# Side-chain swaps in a minibinder against a Serratia thioredoxin family protein

The target was a thioredoxin family protein from Serratia plymuthica.

Target sequence: MSMDYIRNKEDFDNVVFDSEAPVLVFFTGPWCGPCRRIAPVIEQIAEDYAGKLNVVAVNVNEAPDISVPYNVTSLPTFKIYKKGKVVLEFVGIQSKIDSGASEIKSNICKKLDSALDL

Starting binder sequence: NPGATPEERARDARLHRRLKRQLEELIRAVEASPKMTPEERRKNLAYLRKSLREIRASLPTAEAVEKFTNAVEYGKVIVAYYESQ

Here is the predicted structure of the unmutated complex.
């Protein structure tokens, strides 16, 4: 199942800023090997955290009215929003270059659990 | 890349050199932009100038080419965004 993509500022505000639930925003792009590697991990997290966390993606090249004003210049970038505020931000795969998907997922989930008080 | 053929290495070197020129062009476009505030200009220049320093310090590998293709393509998105404002 593909991850939902936010394509403009209006949808971002409705889905992310005004969300009752916490939201993980996965900023990605077309020329990003690390983004392609981590995307299936983020999809698994979306399934595992259903009901606790909404997960959406933003392609920085296809949604410049989001990515440019928010100064998203490193990929992948992850921002966790609660009640319209960023409570956690991190960049990259969050693992050593040789790590498998399970280790990458574990590292991200530790950050999410801490930020969400789980 | 130790696995790269001589042809692949030559292609990567050409692309790497082109990407450096494109970063220089993007920096000039941001410097000249009438649509950016001083703060927006500062942030975008910092990003592009950092990318230019990094590509200049890098070997022309396929990994570097991919990384700096991303920087150039996103730099183009930034410039086009402000031109459309």
């Amino acid at each position: 199942m593909s991850m939902d993509y936010i394509r403009n500022k209006e949808d971002f505000d409705n889905v992310v800023f005004d969300s009752e639930a916490p939201v993980l925003v996965f900023f990605t792009g077309p020329w990003c090997g690390p983004c392609r590697r981590i995307a299936p991990v983020i999809e698994q997290i979306a399934e595992d955290y259903a009901g606790k966390l909404n997960v959406v993606a933003v392609n920085v090249n296809e949604a410049p009215d989001i990515s440019v004003p928010y100064n998203v210049t490193s990929l992948p970038t992850f921002k966790i929003y609660k009640k319209g505020k960023v409570v956690l931000e991190f960049v990259g795969i969050q693992s050593k270059i040789d790590s498998g998907a399970s280790e990458i997922k574990s590292n991200i989930c530790k950050k999410l659990d801490s930020a969400l008080d789980l | 890349n130790p696995g790269a053929t001589p042809e692949e290495r030559a292609r990567d070197a050409r692309l790497h050199r082109r990407l450096k020129r494109q970063l220089e062009e993007l920096i000039r476009a941001v410097e000249a932009s009438p649509k950016m505030t001083p703060e927006e200009r500062r942030k975008n220049l910092a990003y592009l100038r950092k990318s230019l320093r990094e590509i200049r310090a890098s070997l022309p590998t396929a990994e570097a080419v991919e990384k700096f293709t991303n920087a150039v393509e996103y730099g183009k998105v930034i410039v086009a965004y402000y031109e459309s404002q």

All structures and changes in binding described here were predicted by computation, and none was measured.

## Binder helix 3 and the target surface from W31 to P69

Trial 1 made two swaps in helix 3 of the starting binder, E66D and E73R. E66 had formed a salt bridge with target R36, and E73 had rested against target W31. Predicted binding was reduced. The variant could not be placed reliably on the target. A shortened acid at 66 or a reversed charge at 73 could each have been responsible.

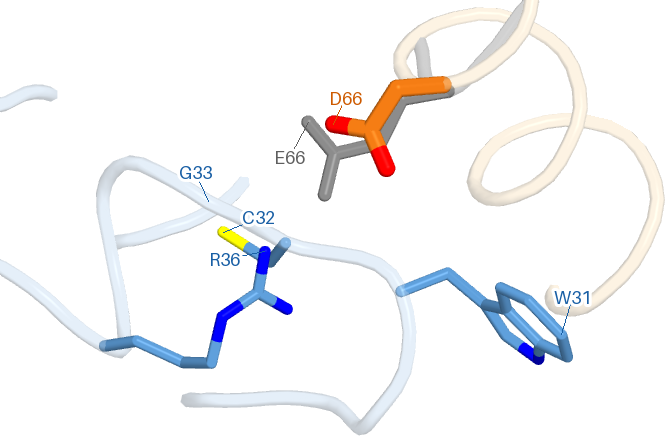
Binder E66D, overlaid on the earlier pose near target W31, G33 and R36, with the old side chain gray, the new one orange and target residues blue. These views use one predicted model apiece and draw its polar contacts as dashes; the text follows the consensus of the predictions, so the two can differ.

Trial 2, also on the starting design, combined N70K and Y74N. N70 had touched target W31. Y74 had lain against target V60, S67, V72 and T73, hydrogen bonding to S67 and the V72 backbone. The pair was predicted to be severely damaging, and no dependable binding mode emerged. Asparagine lacks tyrosine's reach and ring surface, a plausible cause, although the lysine may have contributed.

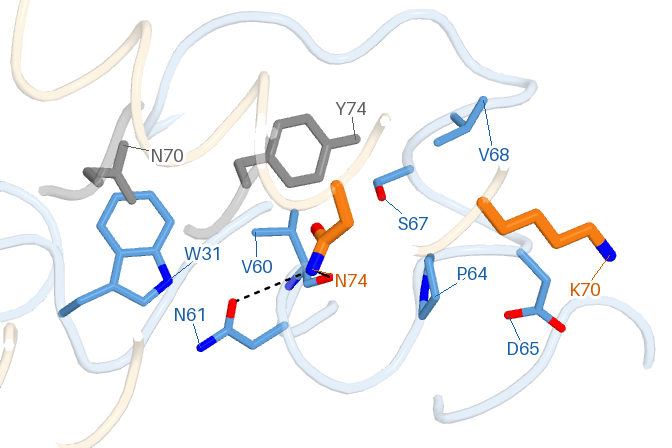
Binder Y74N and N70K near target W31, V60 and S67.

Trial 3 paired K43Q in helix 2 with V77S in helix 3. K43 had only grazed target N71, whereas V77 had sat against target N61 and P64. Predicted binding was greatly reduced, with the binder's position left uncertain. Lost nonpolar contact at 77 seemed the likelier cause, but this trial could not separate the swaps.

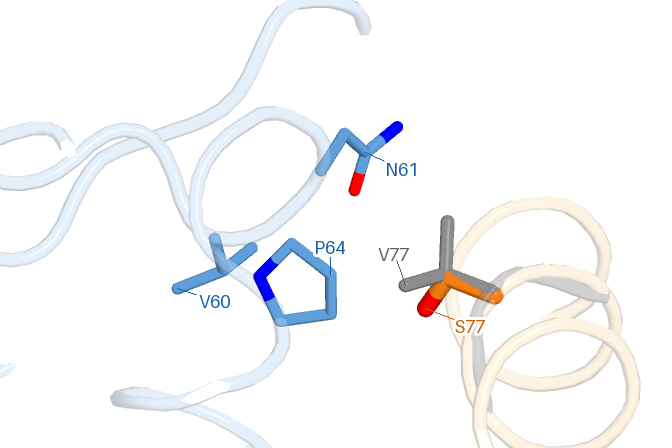
Binder V77S, overlaid on the earlier pose near target V60, N61 and P64.

In trial 4, Y81W enlarged a helix 3 ring that had covered target P64, D65, V68 and P69. The swap was predicted to be tolerated, with no clear gain, so the starting design remained the running best. Tryptophan kept P64, V68 and P69 but not D65. Either broad ring apparently suited this patch of proline and valine.

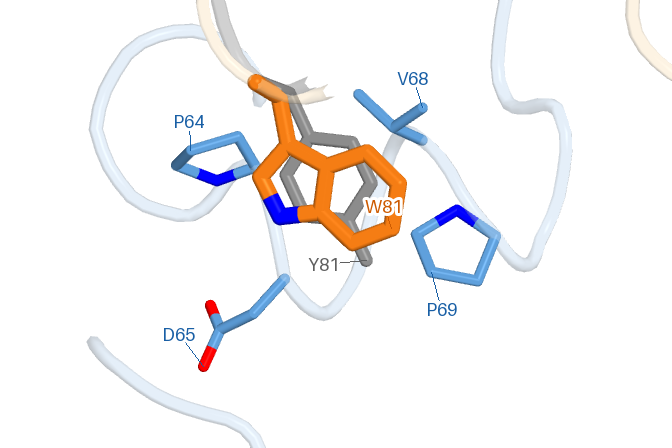
Binder Y81W beside target P64, D65, V68 and P69.

## Helix 2 and the C-terminal end of helix 3

Trial 5 introduced Y47N in helix 2, where the tyrosine had leaned on target T73. Predicted binding was greatly improved, and the variant became the running best. N47 still touched T73 and added a hydrogen bond to its backbone. Binder K43 settled against target N71, while binder E66 met target G33 and moved its salt bridge from R36 to R37. Binder T69 and N70 lost contact with target W31. These scattered changes suggested that removing a bulky ring let the whole binder seat differently.

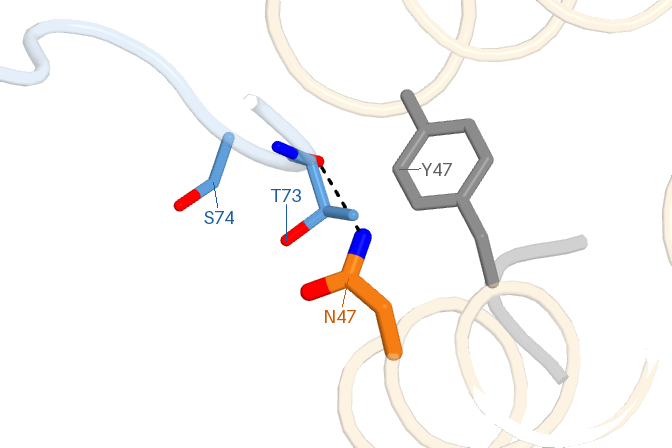
Binder Y47N beside target T73 and S74.

Trial 6 applied V77S alone to the new running best, in which V77 touched target W31 and P64. This was predicted to be highly damaging, and the complex had no reliable arrangement. Serine is smaller and polar, so it probably could not fill the space between the target's tryptophan and proline. The swap could therefore have sufficed to explain trial 3.

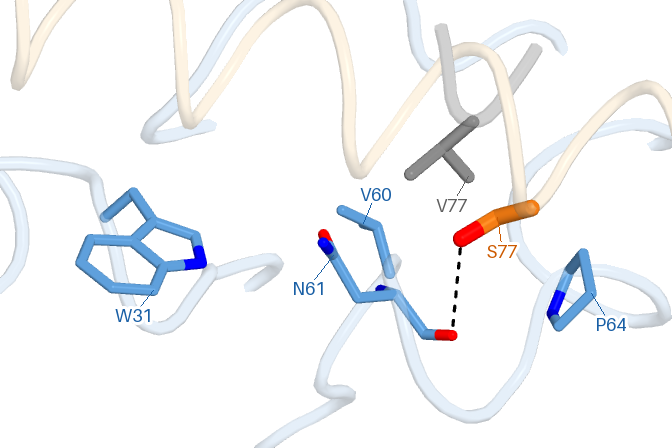
Binder V77S near target W31, V60, N61 and P64.

Y81H, in trial 7, replaced the tyrosine lying over target P64, D65, V68 and P69. Predicted binding was sharply reduced. Histidine retained the other contacts but missed P69. Farther along the helix, binder E66 left target G33, binder N70 lost a hydrogen bond to the target L75 backbone, and binder Y74 left target S74. A smaller, more polar ring seemed insufficient to hold the helix in place.

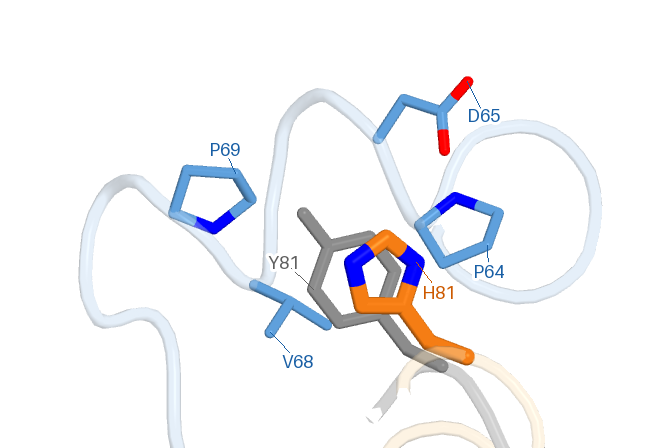
Binder Y81H beside target P64, D65, V68 and P69.

Trial 8 exchanged the same tyrosine, on the same patch, for arginine (Y81R). The prediction was again of a very damaging swap. The binder adopted a different pose, with R81 touching target N61 and P64 and hydrogen bonding to the N61 backbone. A flexible, charged chain was probably a poor cover for target V68 and P69, and the new bond did not compensate.

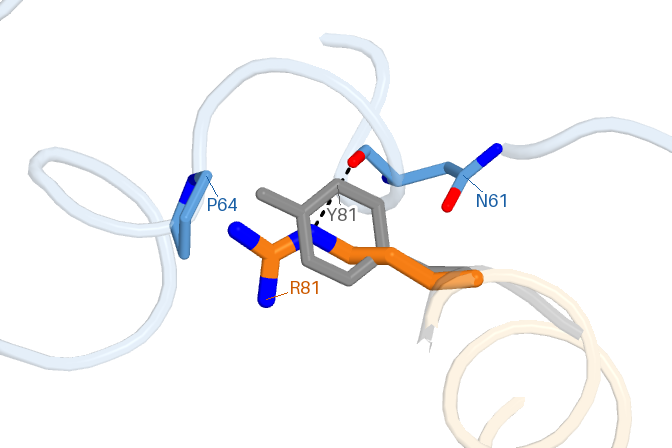
Binder Y81R near target N61 and P64, with the old binder overlaid on the new pose.

Trial 9 removed the hydroxyl from the neighboring tyrosine, which touched target V68, through Y82F. Predicted binding was essentially unchanged, and the swap was not retained. Phenylalanine still met V68, although binder I78 no longer did. The hydroxyl appeared dispensable, as would be expected against a valine.

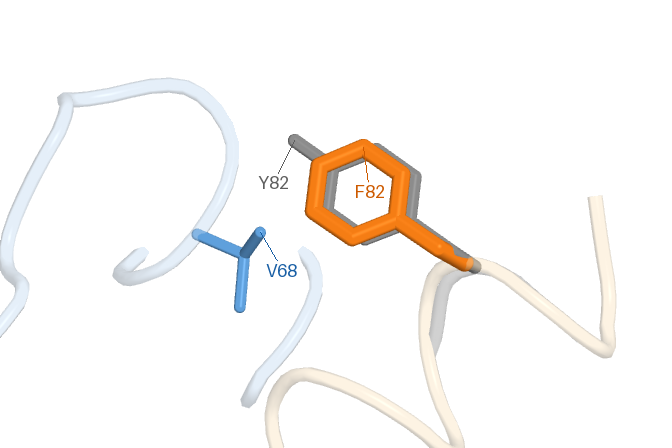
Binder Y82F beside target V68.

Trial 10 combined S51H in helix 2 with Y81W. S51 had no consistent target contact, and Y81 still covered target P64, D65, V68 and P69. Together the swaps were predicted to be advantageous, and both joined N47 in the running best. H51 likewise made no lasting contact, W81 covered the same patch, and binder Y74 lost target S74. These contacts did not explain the gain. Y81W had been neutral alone, but in a design without N47, so neither swap could be credited individually.

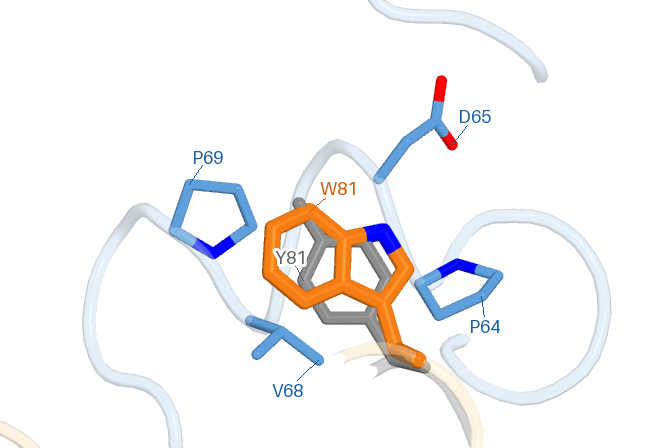
Binder Y81W over target P64, D65, V68 and P69.

## Around target W31 and T73

In trial 11, E73D shortened the binder glutamate that rested on target W31. Predicted binding was strongly reduced. Aspartate still touched W31, but the salt bridge between binder E66 and target R37 disappeared. Since the charge was conserved, side-chain length probably mattered, perhaps along with aspartate's weaker tendency to form a helix.

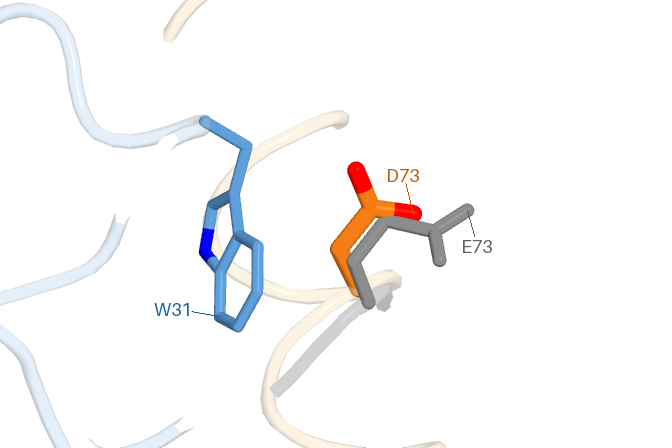
Binder E73D beside target W31.

Trial 12 made the swap N44H at a helix 2 position that only brushed target T73. Predicted binding was improved, and H44 was carried into the running best. The histidine also made only marginal contact with T73, but the adjacent binder K43 gained a hydrogen bond to target N71. The benefit may thus have been indirect, through the positioning of that lysine.

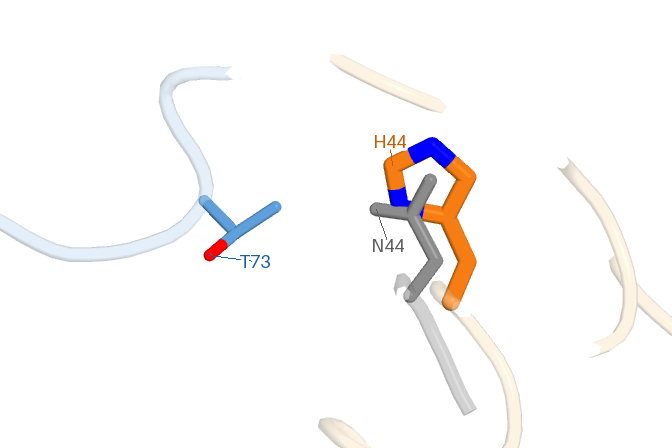
Binder N44H near target T73.

Trial 13 returned to the binder glutamate on target W31 with E73I. The swap was predicted to be severely damaging, and no trustworthy pose was obtained. Although a nonpolar residue might seem a natural partner for tryptophan, isoleucine branches close to the backbone and may have fitted poorly where glutamate's slender chain had lain.

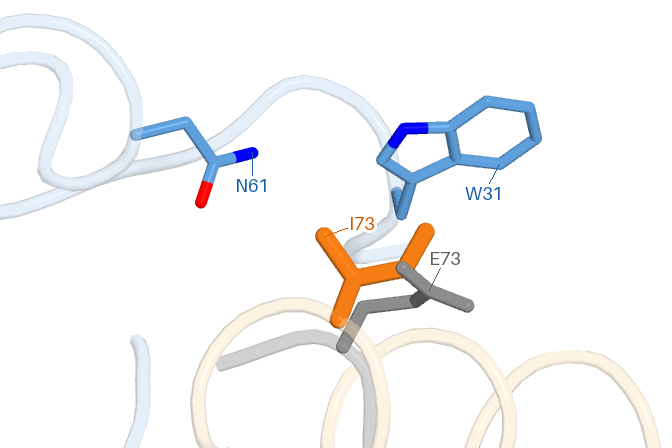
Binder E73I near target W31 and N61.

Trial 14 combined N47R and W81Y. By then N47 lay only loosely against target T73 and S74, while W81 covered target P64, D65, V68 and P69. Predicted binding was much reduced. R47 pressed against T73, and Y81 kept the tryptophan's partners. However, binder K43 lost target T73, binder N70 lost target C32, and binder Y74 lost target L75. Renewed bulk at 47 may have unseated the binder, consistent with trial 5, though a contribution from W81Y could not be excluded.

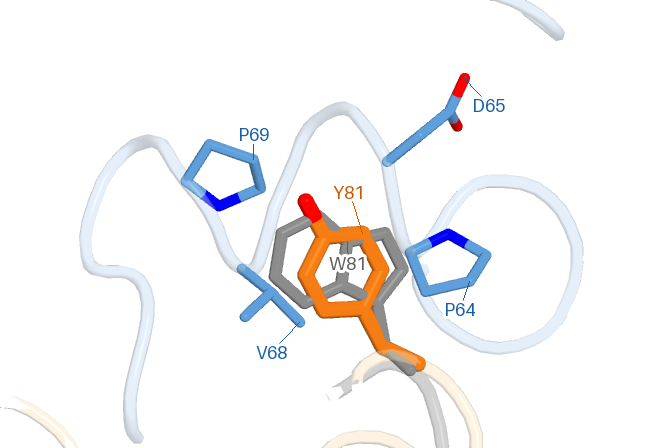
Binder W81Y beside target P64, D65, V68 and P69.

With E73L, trial 15 placed leucine at the binder position facing target W31. Predicted binding was again greatly reduced. Leucine touched W31, and binder N47 regained its contact and backbone hydrogen bond with target T73. Meanwhile binder K43 lost target T73 and its hydrogen bond to target N71, and the salt bridge from binder E66 to target R37 broke. Touching W31 was evidently not enough. Taken together, the swaps at 73 suggested a need for both glutamate's length and its acidic tip.

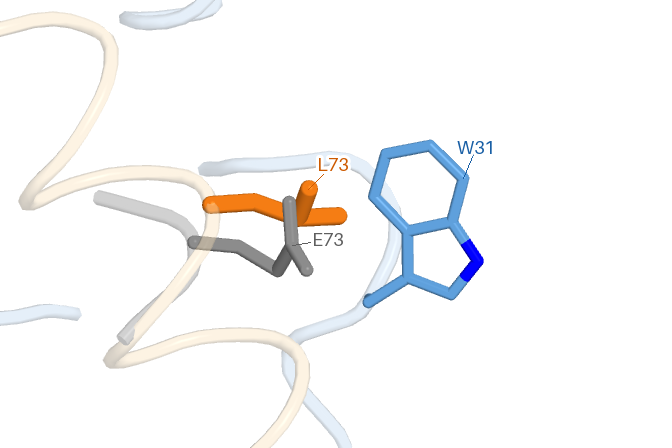
Binder E73L beside target W31.

## The aromatic residues of helix 3, and helix 1

Trial 16 introduced Y74E. In the running best, this tyrosine lay among target W31, V60, V72, T73 and L75, with hydrogen bonds to target S67 and the V72 backbone. The swap was predicted to be highly damaging, leaving no credible docked arrangement. Glutamate would put a charge in largely nonpolar surroundings and could not donate a hydrogen bond as the hydroxyl could. Like the asparagine of trial 2, it also lacked a ring to fill the site.

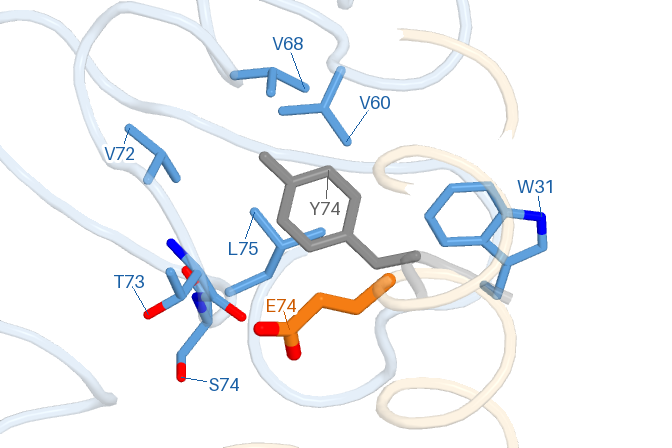
Binder Y74E, overlaid on the earlier pose near target W31, V60, V72, T73 and L75.

In trial 17, E24K reversed a charge on binder helix 1, at a position with no persistent target contact. Predicted binding was about unchanged, and the running best stood. K24 also stayed clear of the target, which probably explained the tolerance. The hydrogen bond from binder N47 to the target T73 backbone reappeared without evident benefit.

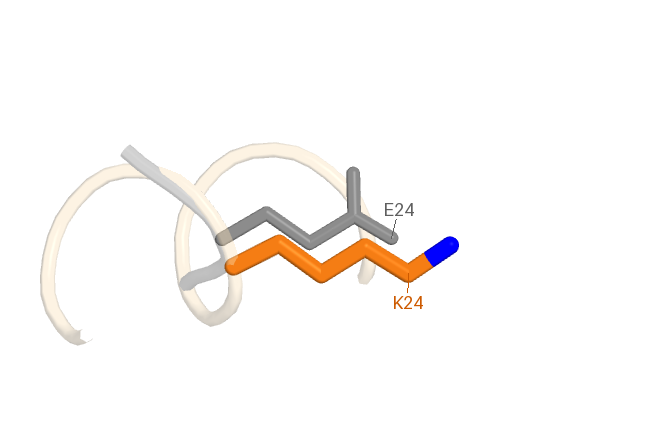
Binder E24K, with no target residue close enough to be drawn.

Trial 18 made the swap W81Q, replacing the ring over target P64, D65, V68 and P69. Predicted binding was heavily reduced, and the binder could not be positioned with confidence. Like histidine and arginine, glutamine probably offered too little flat, nonpolar surface for this patch.

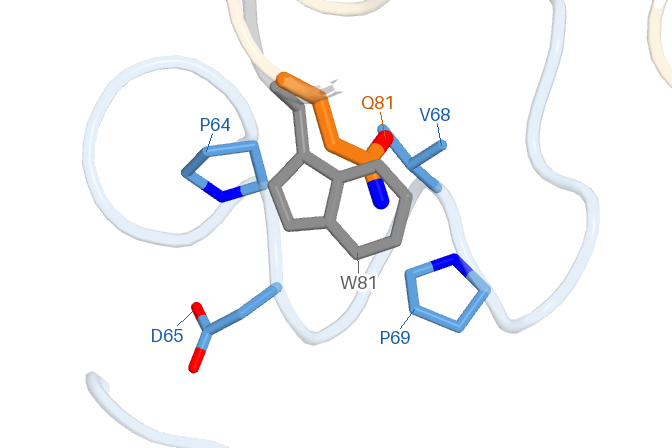
Binder W81Q, overlaid on the earlier pose near target P64, D65, V68 and P69.

## The complex as a whole

The best design overall was that of trial 12, carrying N44H, Y47N, S51H and Y81W. Its predicted binding was greatly improved over the starting design, and its interface was modelled with confidence.

Final binder sequence: NPGATPEERARDARLHRRLKRQLEELIRAVEASPKMTPEERRKHLANLRKHLREIRASLPTAEAVEKFTNAVEYGKVIVAWYESQ

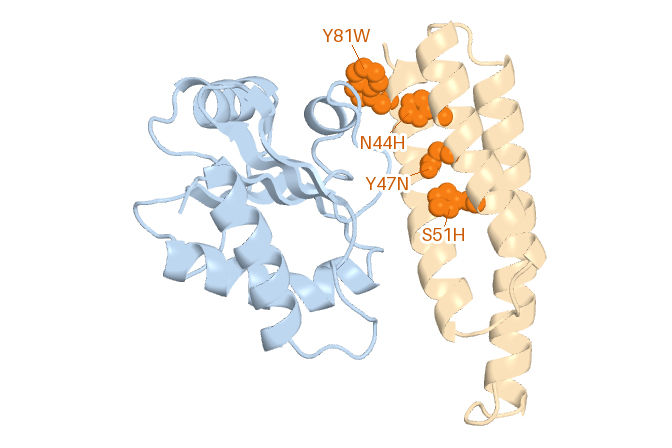
The final complex, with the target pale blue, the binder pale orange and the side chains that differ from the start as orange spheres.

The predictions favored an interface carried by binder helix 3. Position 74 suited tyrosine, with its ring among target W31, V60, V72 and L75 and hydrogen bonds to target S67 and V72. Position 77 suited a compact nonpolar residue, valine, against target W31 and P64. Position 81 called for a large aromatic ring, tryptophan or tyrosine, over target P64, V68 and P69, while 82 accepted tyrosine or phenylalanine. Glutamate was preferred at 73, beside target W31. Binder E66, paired with target R37, and binder N70, bonded to the target L75 backbone, extended the interface, although neither was tested alone.

On helix 2, the predictions favored a small polar residue at 47, with asparagine far ahead of tyrosine. Its hydrogen bond came and went, so reduced bulk may have mattered more. Histidine was favored at 44, next to the K43 that reached target N71. The swaps to avoid, on these predictions, were bulky residues at 47, shorter or nonpolar replacements at 73, and small, polar or charged substitutes for the side chains at 74, 77 and 81.